Client: My target is a single-stranded DNA-binding protein from Bacillota: MNKVILIGRLTRDPEIRYTAGTGIAVTTFTLAVDRPYIGQSGQREADFIPVVCWRKLAELVANNLTKGRLIAVSGSIQTRKYQAQDGTNRYATEVIADEVKFLDRAKEQTGAFKANDEIATDEGDFFPVDGEDDIPF

The starting minibinder is: GLPDNEITERELPAFRYAPEPLGYAEYYADHGDKARARRILEGLIRMLRSDGFERLARQTERFMAELLAQ

Predicted starting complex, target first:
């Protein structure tokens, strides 16, 4: 069994690419995950975890997430080896995401989160009345 | 050349490993340490070129210029 669950913030906007010929979407980003305690410097330390998303999840992430967004990622750890042009082996460890859950509202990037009990999808980033209460008077 | 949003099978390993140094560089630049961010990105660019990923190296140079100009 190989399962990873992470909660953290994107350190930069995700980047999406499409494989030449096959057109398969791949998105990468780095997740900053705070450690549970204060380090020796008196500051809270973070781990910077590279995350890879494929196919539909890649497009979902790239289209909906930006630097600083708070998310939960579930997936698996993959280790891989590849050979540099000079013949040396290079090793990488990454999380292959199978699910991403958005933990903040889209409005967090531009303003305050309004209320816990309201849905955020019908009226954009806030909870207005039905859009009828104009007062152009 | 290839559109900026395409990646070849050969380039895919570089696209998957680059997010780690890119993430650190953006973190340090955001926290006022542009000199360290620059050193990290220069190291990434050198590694990409050494591995034969010139197109990705040029993309990273543009990113570095934008990041350090903020």
């Amino acid at each position: 069994m190989n399962k990873v669950i992470l909660i953290g913030r994107l350190t930069r906007d995700p980047e999406i690419r499409y494989t030449a010929g096959t057109g398969i979407a791949v998105t990468t980003f780095t997740l900053a995950v705070d450690r549970p305690y204060i380090g020796q410097s008196g500051q809270r330390e973070a781990d910077f975890i590279p995350v890879v998303c494929w196919r539909k999840l890649a497009e979902l992430v790239a289209n909906n997430l930006t630097k600083g967004r708070l998310i939960a990622v579930s997936g698996s750890i993959q280790t891989r080896k590849y050979q540099a042009q000079d013949g040396t082996n290079r090793y990488a460890t990454e999380v292959i995401a199978d699910e991403v859950k958005f933990l903040d509202r889209a409005k967090e990037q531009t303003g305050a989160f309004k209320a816990n009990d309201e849905i955020a999808t019908d009226e954009g980033d806030f909870f207005p009345v039905d859009g009828e209460d104009d007062i152009p008077f | 050349g290839l559109p900026d949003n395409e990646i070849t099978e050969r380039e895919l390993p570089a696209f998957r490993y680059a997010p780690e140094p890119l993430g650190y560089a953006e973190y340090y630049a955001d926290h006022g340490d542009k000199a360290r961010a620059r050193r990290i990105l220069e190291g990434l660019i050198r590694m990409l070129r050494s591995d034969g990923f010139e197109r990705l190296a040029r993309q990273t140079e543009r990113f570095m210029a934008e990041l350090l100009a903020q």

Where do they meet?

Consultant: Mostly along the target's strands. The binder's opening loop pairs with the backbone of target Tyr18 and Ala20. Helix 1 lies across target Thr28, Thr30 and Phe48, with acidic side chains near target Arg12 and Lys67, while helix 2 reaches target Arg90. Every structure and binding outcome here is a computed prediction, not a measurement.

Client: Call the best design at each point the parent. Would Glu26Asn, in helix 1, improve it?

Consultant: Probably not; it looks unchanged, so the parent stays. Asn26 still touches target Arg12 but gives up the salt bridges to Arg12 and Lys67, suggesting that they add little net benefit.

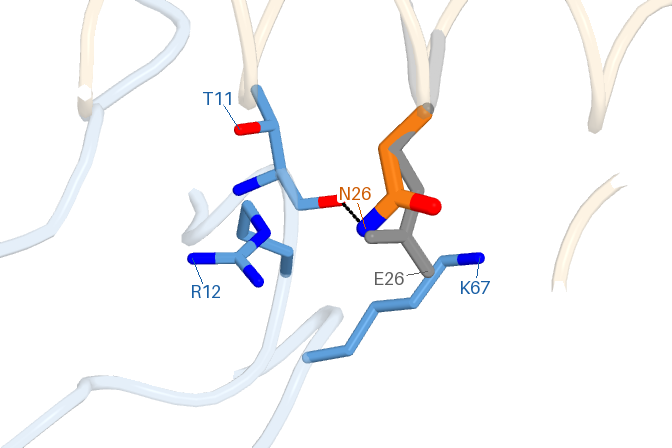
Glu26Asn near target Thr11, Arg12 and Lys67, with the old binder overlaid on the new pose, the old side chain gray, the new orange and target residues blue. Only one of the repeated predictions is pictured each time, with dashes for its possible hydrogen bonds; some don't hold up in repeat predictions, and the text doesn't count them.

Client: Suppose I claim Asp51His, in helix 2, makes a better binder. Do you agree?

Consultant: I disagree; it is predicted to be about equal and is not kept. Asp51 touches target Ala84 and forms a salt bridge with Arg90. Histidine instead hydrogen-bonds to the backbone of target Gln83, which may compensate.

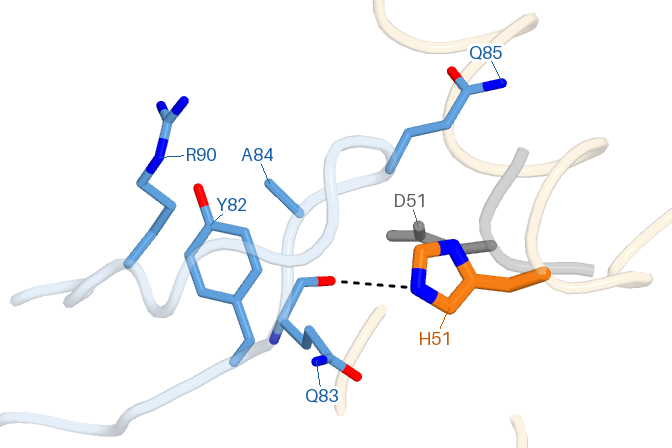
Asp51His beside target Gln83, Ala84 and Arg90.

Client: Does Glu6Val, in the opening loop, favor binding or disfavor it?

Consultant: It favors it in the predictions, and joins the parent. Glutamate only grazes the target, whereas valine rests against target Ala20, plausibly a better nonpolar match. Binder Arg16 also gains contact with target Trp54.

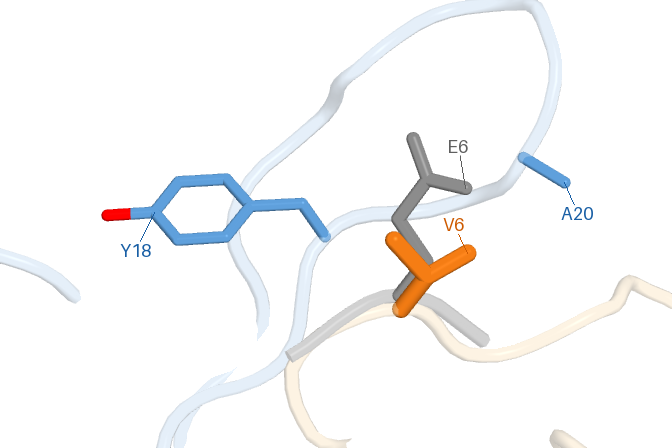
Glu6Val beside target Tyr18 and Ala20.

Client: How does Asn5Met, next door, bind compared with the parent?

Consultant: About as tightly, as modelled, so Asn5 stays. Both residues make a backbone hydrogen bond with target Tyr18. Methionine adds packing there, to no evident advantage.

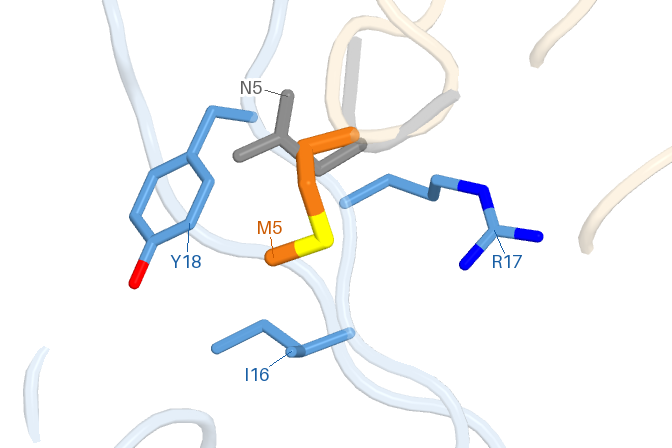
Asn5Met beside target Ile16, Arg17 and Tyr18.

Client: Will the target be bound less tightly after Tyr24Lys, in helix 1?

Consultant: No, more tightly by prediction, and Lys24 is carried forward. Both side chains lie against target Phe48, but binder Gly23 now makes a backbone hydrogen bond to target Thr11, which binder Tyr27 also touches. Removing the ring may let the helix settle closer.

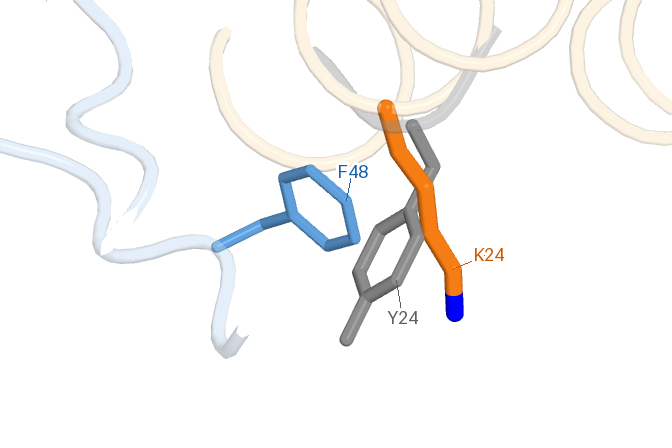
Tyr24Lys beside target Phe48.

Client: What is the predicted consequence of Phe15Glu, in helix 1?

Consultant: Decline, and a large one, so Phe15 stays. Its ring covers target Glu15, Arg17, Val26 and Thr28. Glutamate gains a salt bridge to target Arg17, but losing most of that packing and approaching the negative charge of target Glu15 probably costs much more.

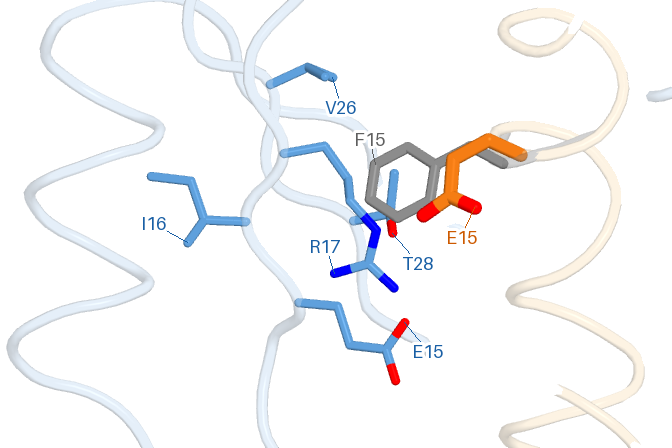
Phe15Glu among target Glu15, Arg17, Val26 and Thr28.

Client: Would Gly23Tyr, further along that helix, make the binder better?

Consultant: Probably not; it looks far worse and is dropped. Tyrosine touches target Thr11 and Arg12, but the backbone hydrogen bonds from binder position 23 to target Thr11 and from binder Pro19 to target Thr30 disappear. The bulky ring seems to prevent a close approach.

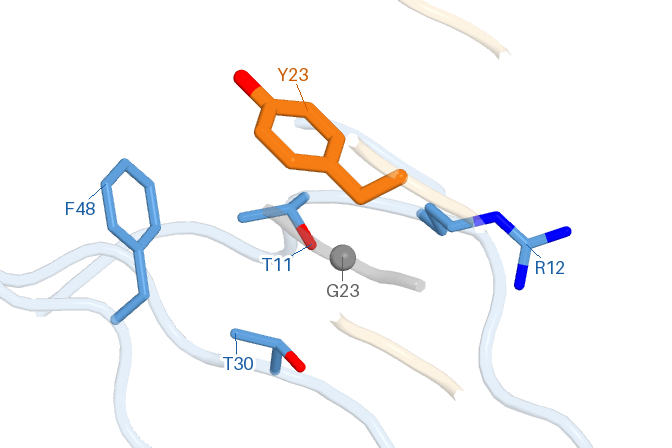
Gly23Tyr near target Thr11, Arg12 and Thr30.

Client: Say Tyr17Met, also in helix 1, beats the parent. Agree or disagree?

Consultant: Agree; it is predicted to bind better and is kept. Both residues contact target Tyr82, and binder Gly52 loses its hydrogen bond to target Gln85, so the contacts do not explain the gain.

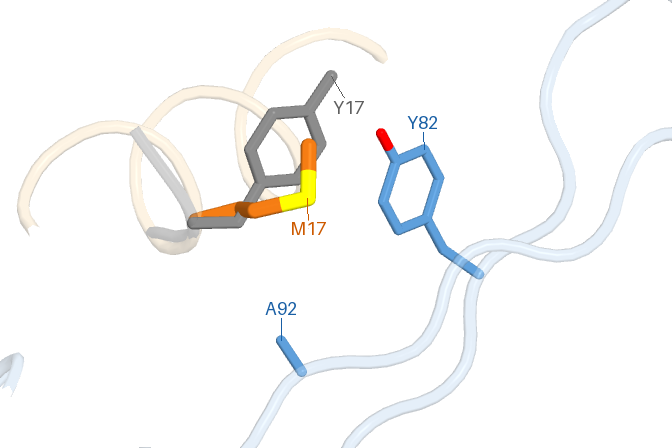
Tyr17Met beside target Tyr82 and Ala92.

Client: Does Phe15Tyr help binding or hinder it?

Consultant: It hinders it in the model, so the parent stands. The ring keeps its packing, and tyrosine adds hydrogen bonds to target Thr28 and the backbone of target Glu15. Perhaps these fail to repay the cost of stripping water from the hydroxyl.

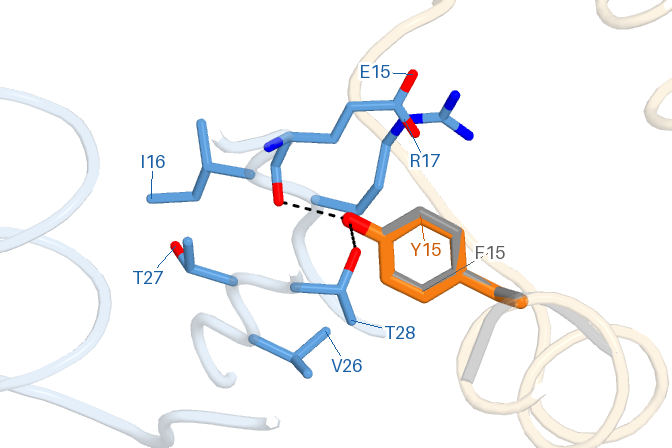
Phe15Tyr among target Glu15, Arg17, Val26 and Thr28.

Client: How does a trial combining Met17Tyr and Glu20Trp in helix 1 with Phe63Tyr in helix 3 compare?

Consultant: It is expected to bind much as the parent does, and none is kept. Tyr17 loses methionine's contact with target Tyr82, Trp20 reaches target Phe48 as well as Pro50, and position 63 stays against target Arg12. Gains and losses could be cancelling.

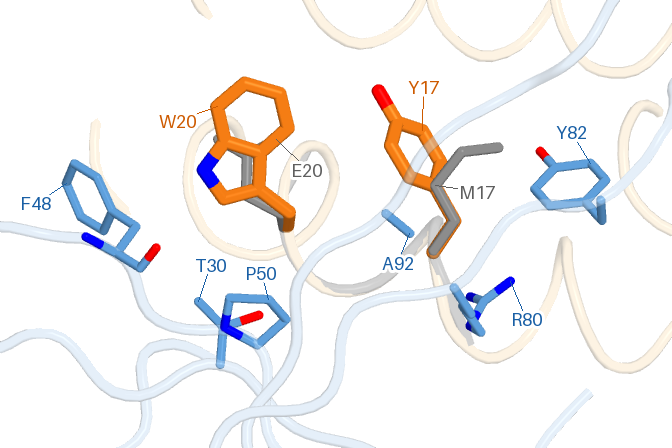
Glu20Trp and Met17Tyr near target Phe48, Pro50 and Tyr82.

Client: Will Met17Ile loosen the hold on the target?

Consultant: No, the computed hold is about equal, and Met17 remains. Isoleucine keeps the contact with target Tyr82 and adds Ala92, so either nonaromatic, hydrophobic side chain appears to suit.

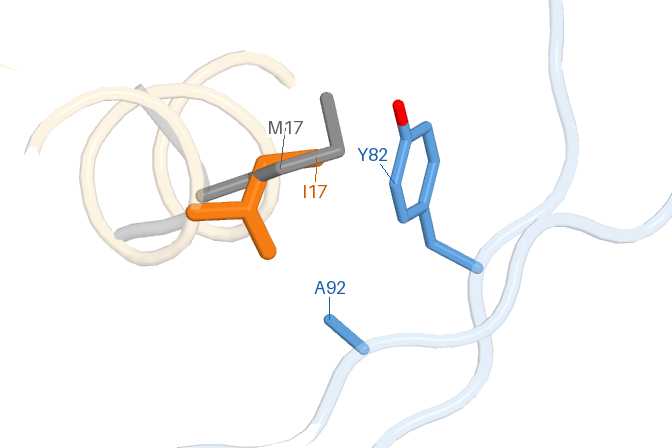
Met17Ile beside target Tyr82 and Ala92.

Client: What verdict describes Phe15Tyr, Tyr27Leu and Asp30Glu together, all in helix 1?

Consultant: Decline, predicted to be steep, so all are dropped. Tyr15 again adds hydrogen bonds, Leu27 keeps target Phe48 but loses Thr11, and Glu30 preserves the salt bridge to target Lys67. Binder Gly23 also loses its bond to target Thr11. Tyr15 is unfavorable alone and probably contributes, but the other mutations' shares are unknown.

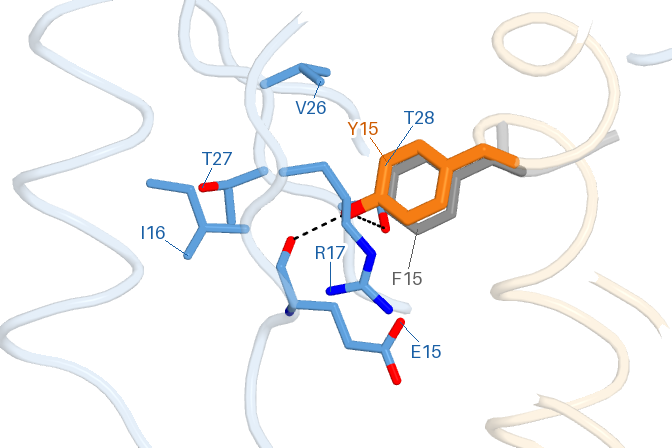
Phe15Tyr in the combined trial, near target Glu15, Arg17 and Thr28.

Client: Would Asp51Met improve the binder?

Consultant: Probably not; it looks worse, and Asp51 stays. Methionine trades the salt bridge with target Arg90 for packing against Tyr82, and binder Met47 loses target Arg90 too. Histidine gives up that bridge without penalty, so polarity may matter more here than charge.

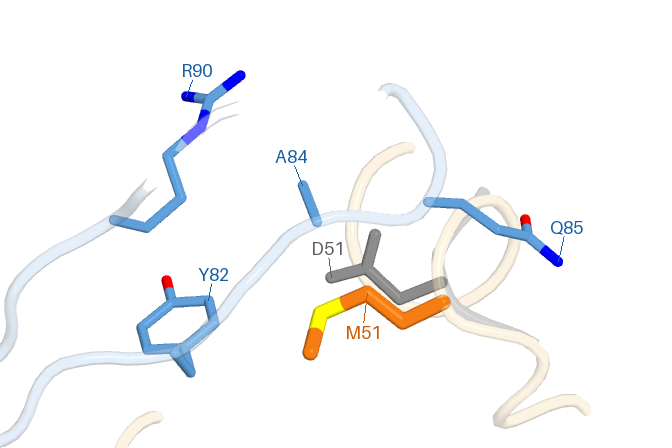
Asp51Met near target Tyr82, Ala84 and Arg90.

Client: Suppose Asn5Ile, Ile7Asp and Glu26Asp together make a better binder. Do you agree?

Consultant: I disagree; predicted binding is far worse, and the parent stands. Positions 5 and 7 lose steady contact, including the backbone pairing with target Tyr18 and Ala20, and binder Asp4 and Val6 lose contacts too. Asp26 retains both salt bridges, so release of the loop is the likelier cause, though neither loop mutation is isolated.

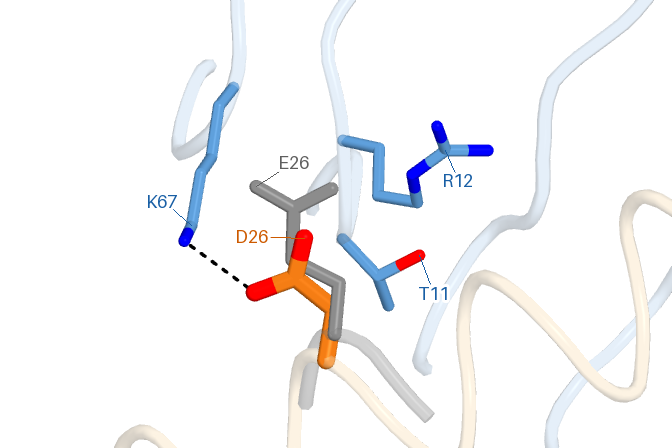
Glu26Asp near target Thr11, Arg12 and Lys67.

Client: Do Glu20Arg, Glu26Asp and Tyr27Phe, together in helix 1, favor binding or disfavor it?

Consultant: They favor it, as modelled, and all join the parent. Glu20 only touches target Pro50. Arg20 adds packing against target Phe48, hydrogen bonds with Thr30, Phe48 and Phe137, and a salt bridge to Asp130 in the target's acidic tail. Asp26 keeps its bridges, while Phe27 holds target Phe48 and exchanges Thr11 for the tail's Phe126, Phe127 and Pro128. This trial alone cannot divide the credit.

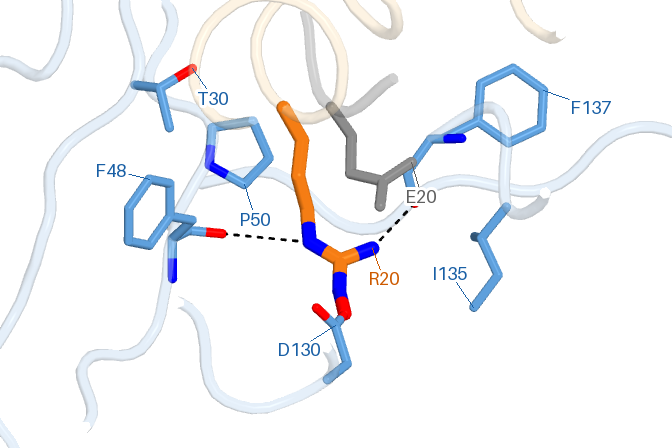
Glu20Arg among target Thr30, Phe48, Pro50, Asp130 and Phe137.

Client: How does Arg20Glu alone bind compared with that parent?

Consultant: Far more weakly, by prediction, so Arg20 stays. Glutamate retains only target Pro50, and binder Met17, Pro21 and Lys24 lose contacts with the tail. This isolates arginine as important in this parent, plausibly for its reach and positive charge.

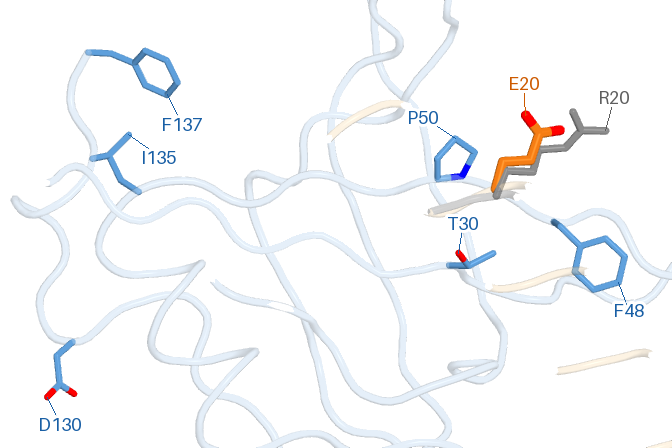
Arg20Glu among target Phe48, Pro50, Asp130 and Phe137.

Client: Will the target be held less tightly after Pro21Ile, one residue along?

Consultant: Yes, much less tightly in the model, and Pro21 is retained. Proline rests against target Pro136 and Phe137, while isoleucine finds no stable partner. Binder Arg20 also loses its bonds to target Phe48, Asp130 and Phe137, so proline may help position its neighbor.

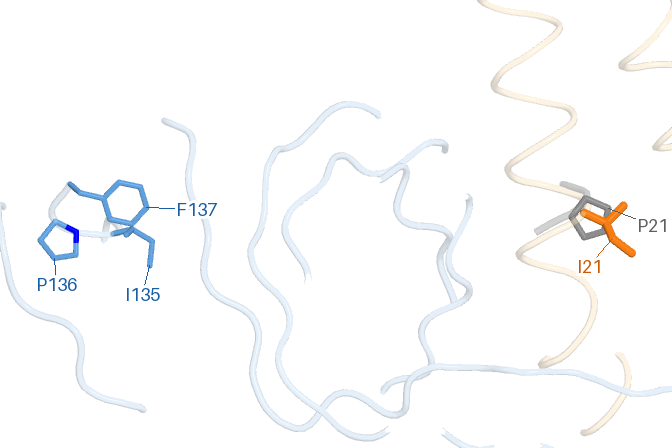
Pro21Ile near target Ile135, Pro136 and Phe137.

Client: What follows from Pro19Thr, in the same helix?

Consultant: Improvement, by prediction, and it is kept. Threonine preserves proline's packing against target Thr28 and Phe29 and its backbone bond to Thr30, adding a hydrogen bond to Thr28 and contact with Pro50. Binder Gly23 and Phe27 regain target Thr11. These gains apparently outweigh lost contacts with target Val26, Trp54 and Phe137.

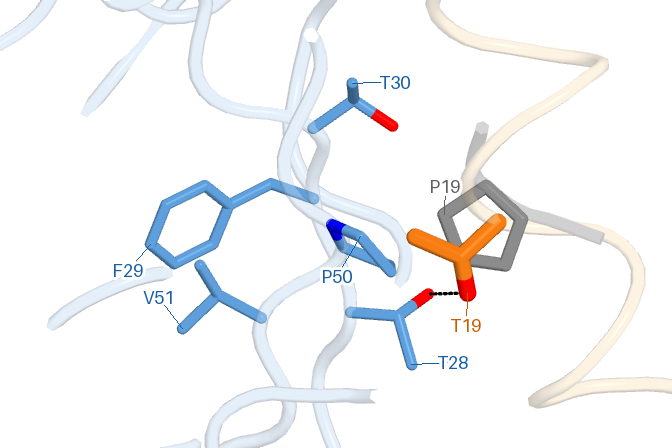
Pro19Thr among target Thr28, Phe29, Thr30 and Pro50.

Client: Which design ranks best overall?

Consultant: The one carrying Glu6Val, Tyr17Met, Pro19Thr, Glu20Arg, Tyr24Lys, Glu26Asp and Tyr27Phe. It is predicted to bind far better than the start, with a confidently modelled interface: GLPDNVITERELPAFRMATRPLGKADFYADHGDKARARRILEGLIRMLRSDGFERLARQTERFMAELLAQ

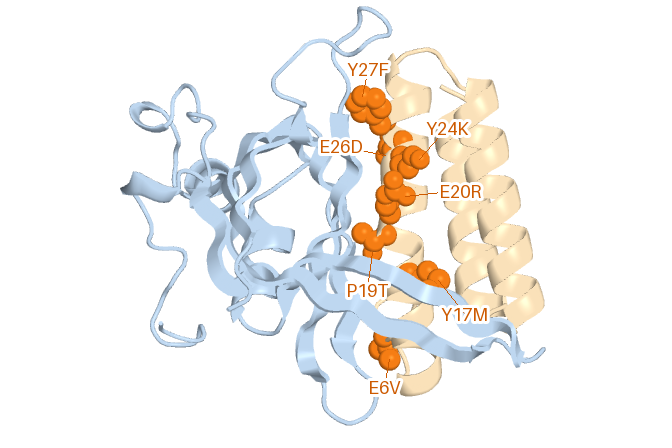
The final complex, with the target pale blue, the binder pale orange and side chains that differ from the start as orange spheres.

Client: So what does this target want from a binder?

Consultant: The predictions favor an opening loop paired with the backbone of target Tyr18 and Ala20, with nonpolar Val6 and Ile7 alongside. In helix 1 they favor phenylalanine at 15, methionine or isoleucine at 17, threonine at 19 bonding to target Thr28, and arginine at 20 against target Phe48, followed by proline. Glycine at 23 and lysine at 24 appear to let the helix approach target Thr11.

Binder Asp26 and Asp30 meet the target's basic patch at Arg12 and Lys67, though the charge at 26 looks dispensable. Position 51 seems to prefer a polar residue. Contacts with the target's tail do not feature in the final interface, so they are an uncertain thing to design around.

The predictions disfavor glutamate or tyrosine at 15, a return to glutamate at 20, isoleucine at 21, a bulky ring at 23, methionine at 51 and changes that release the loop. An extra hydrogen bond or salt bridge does not by itself promise a better design.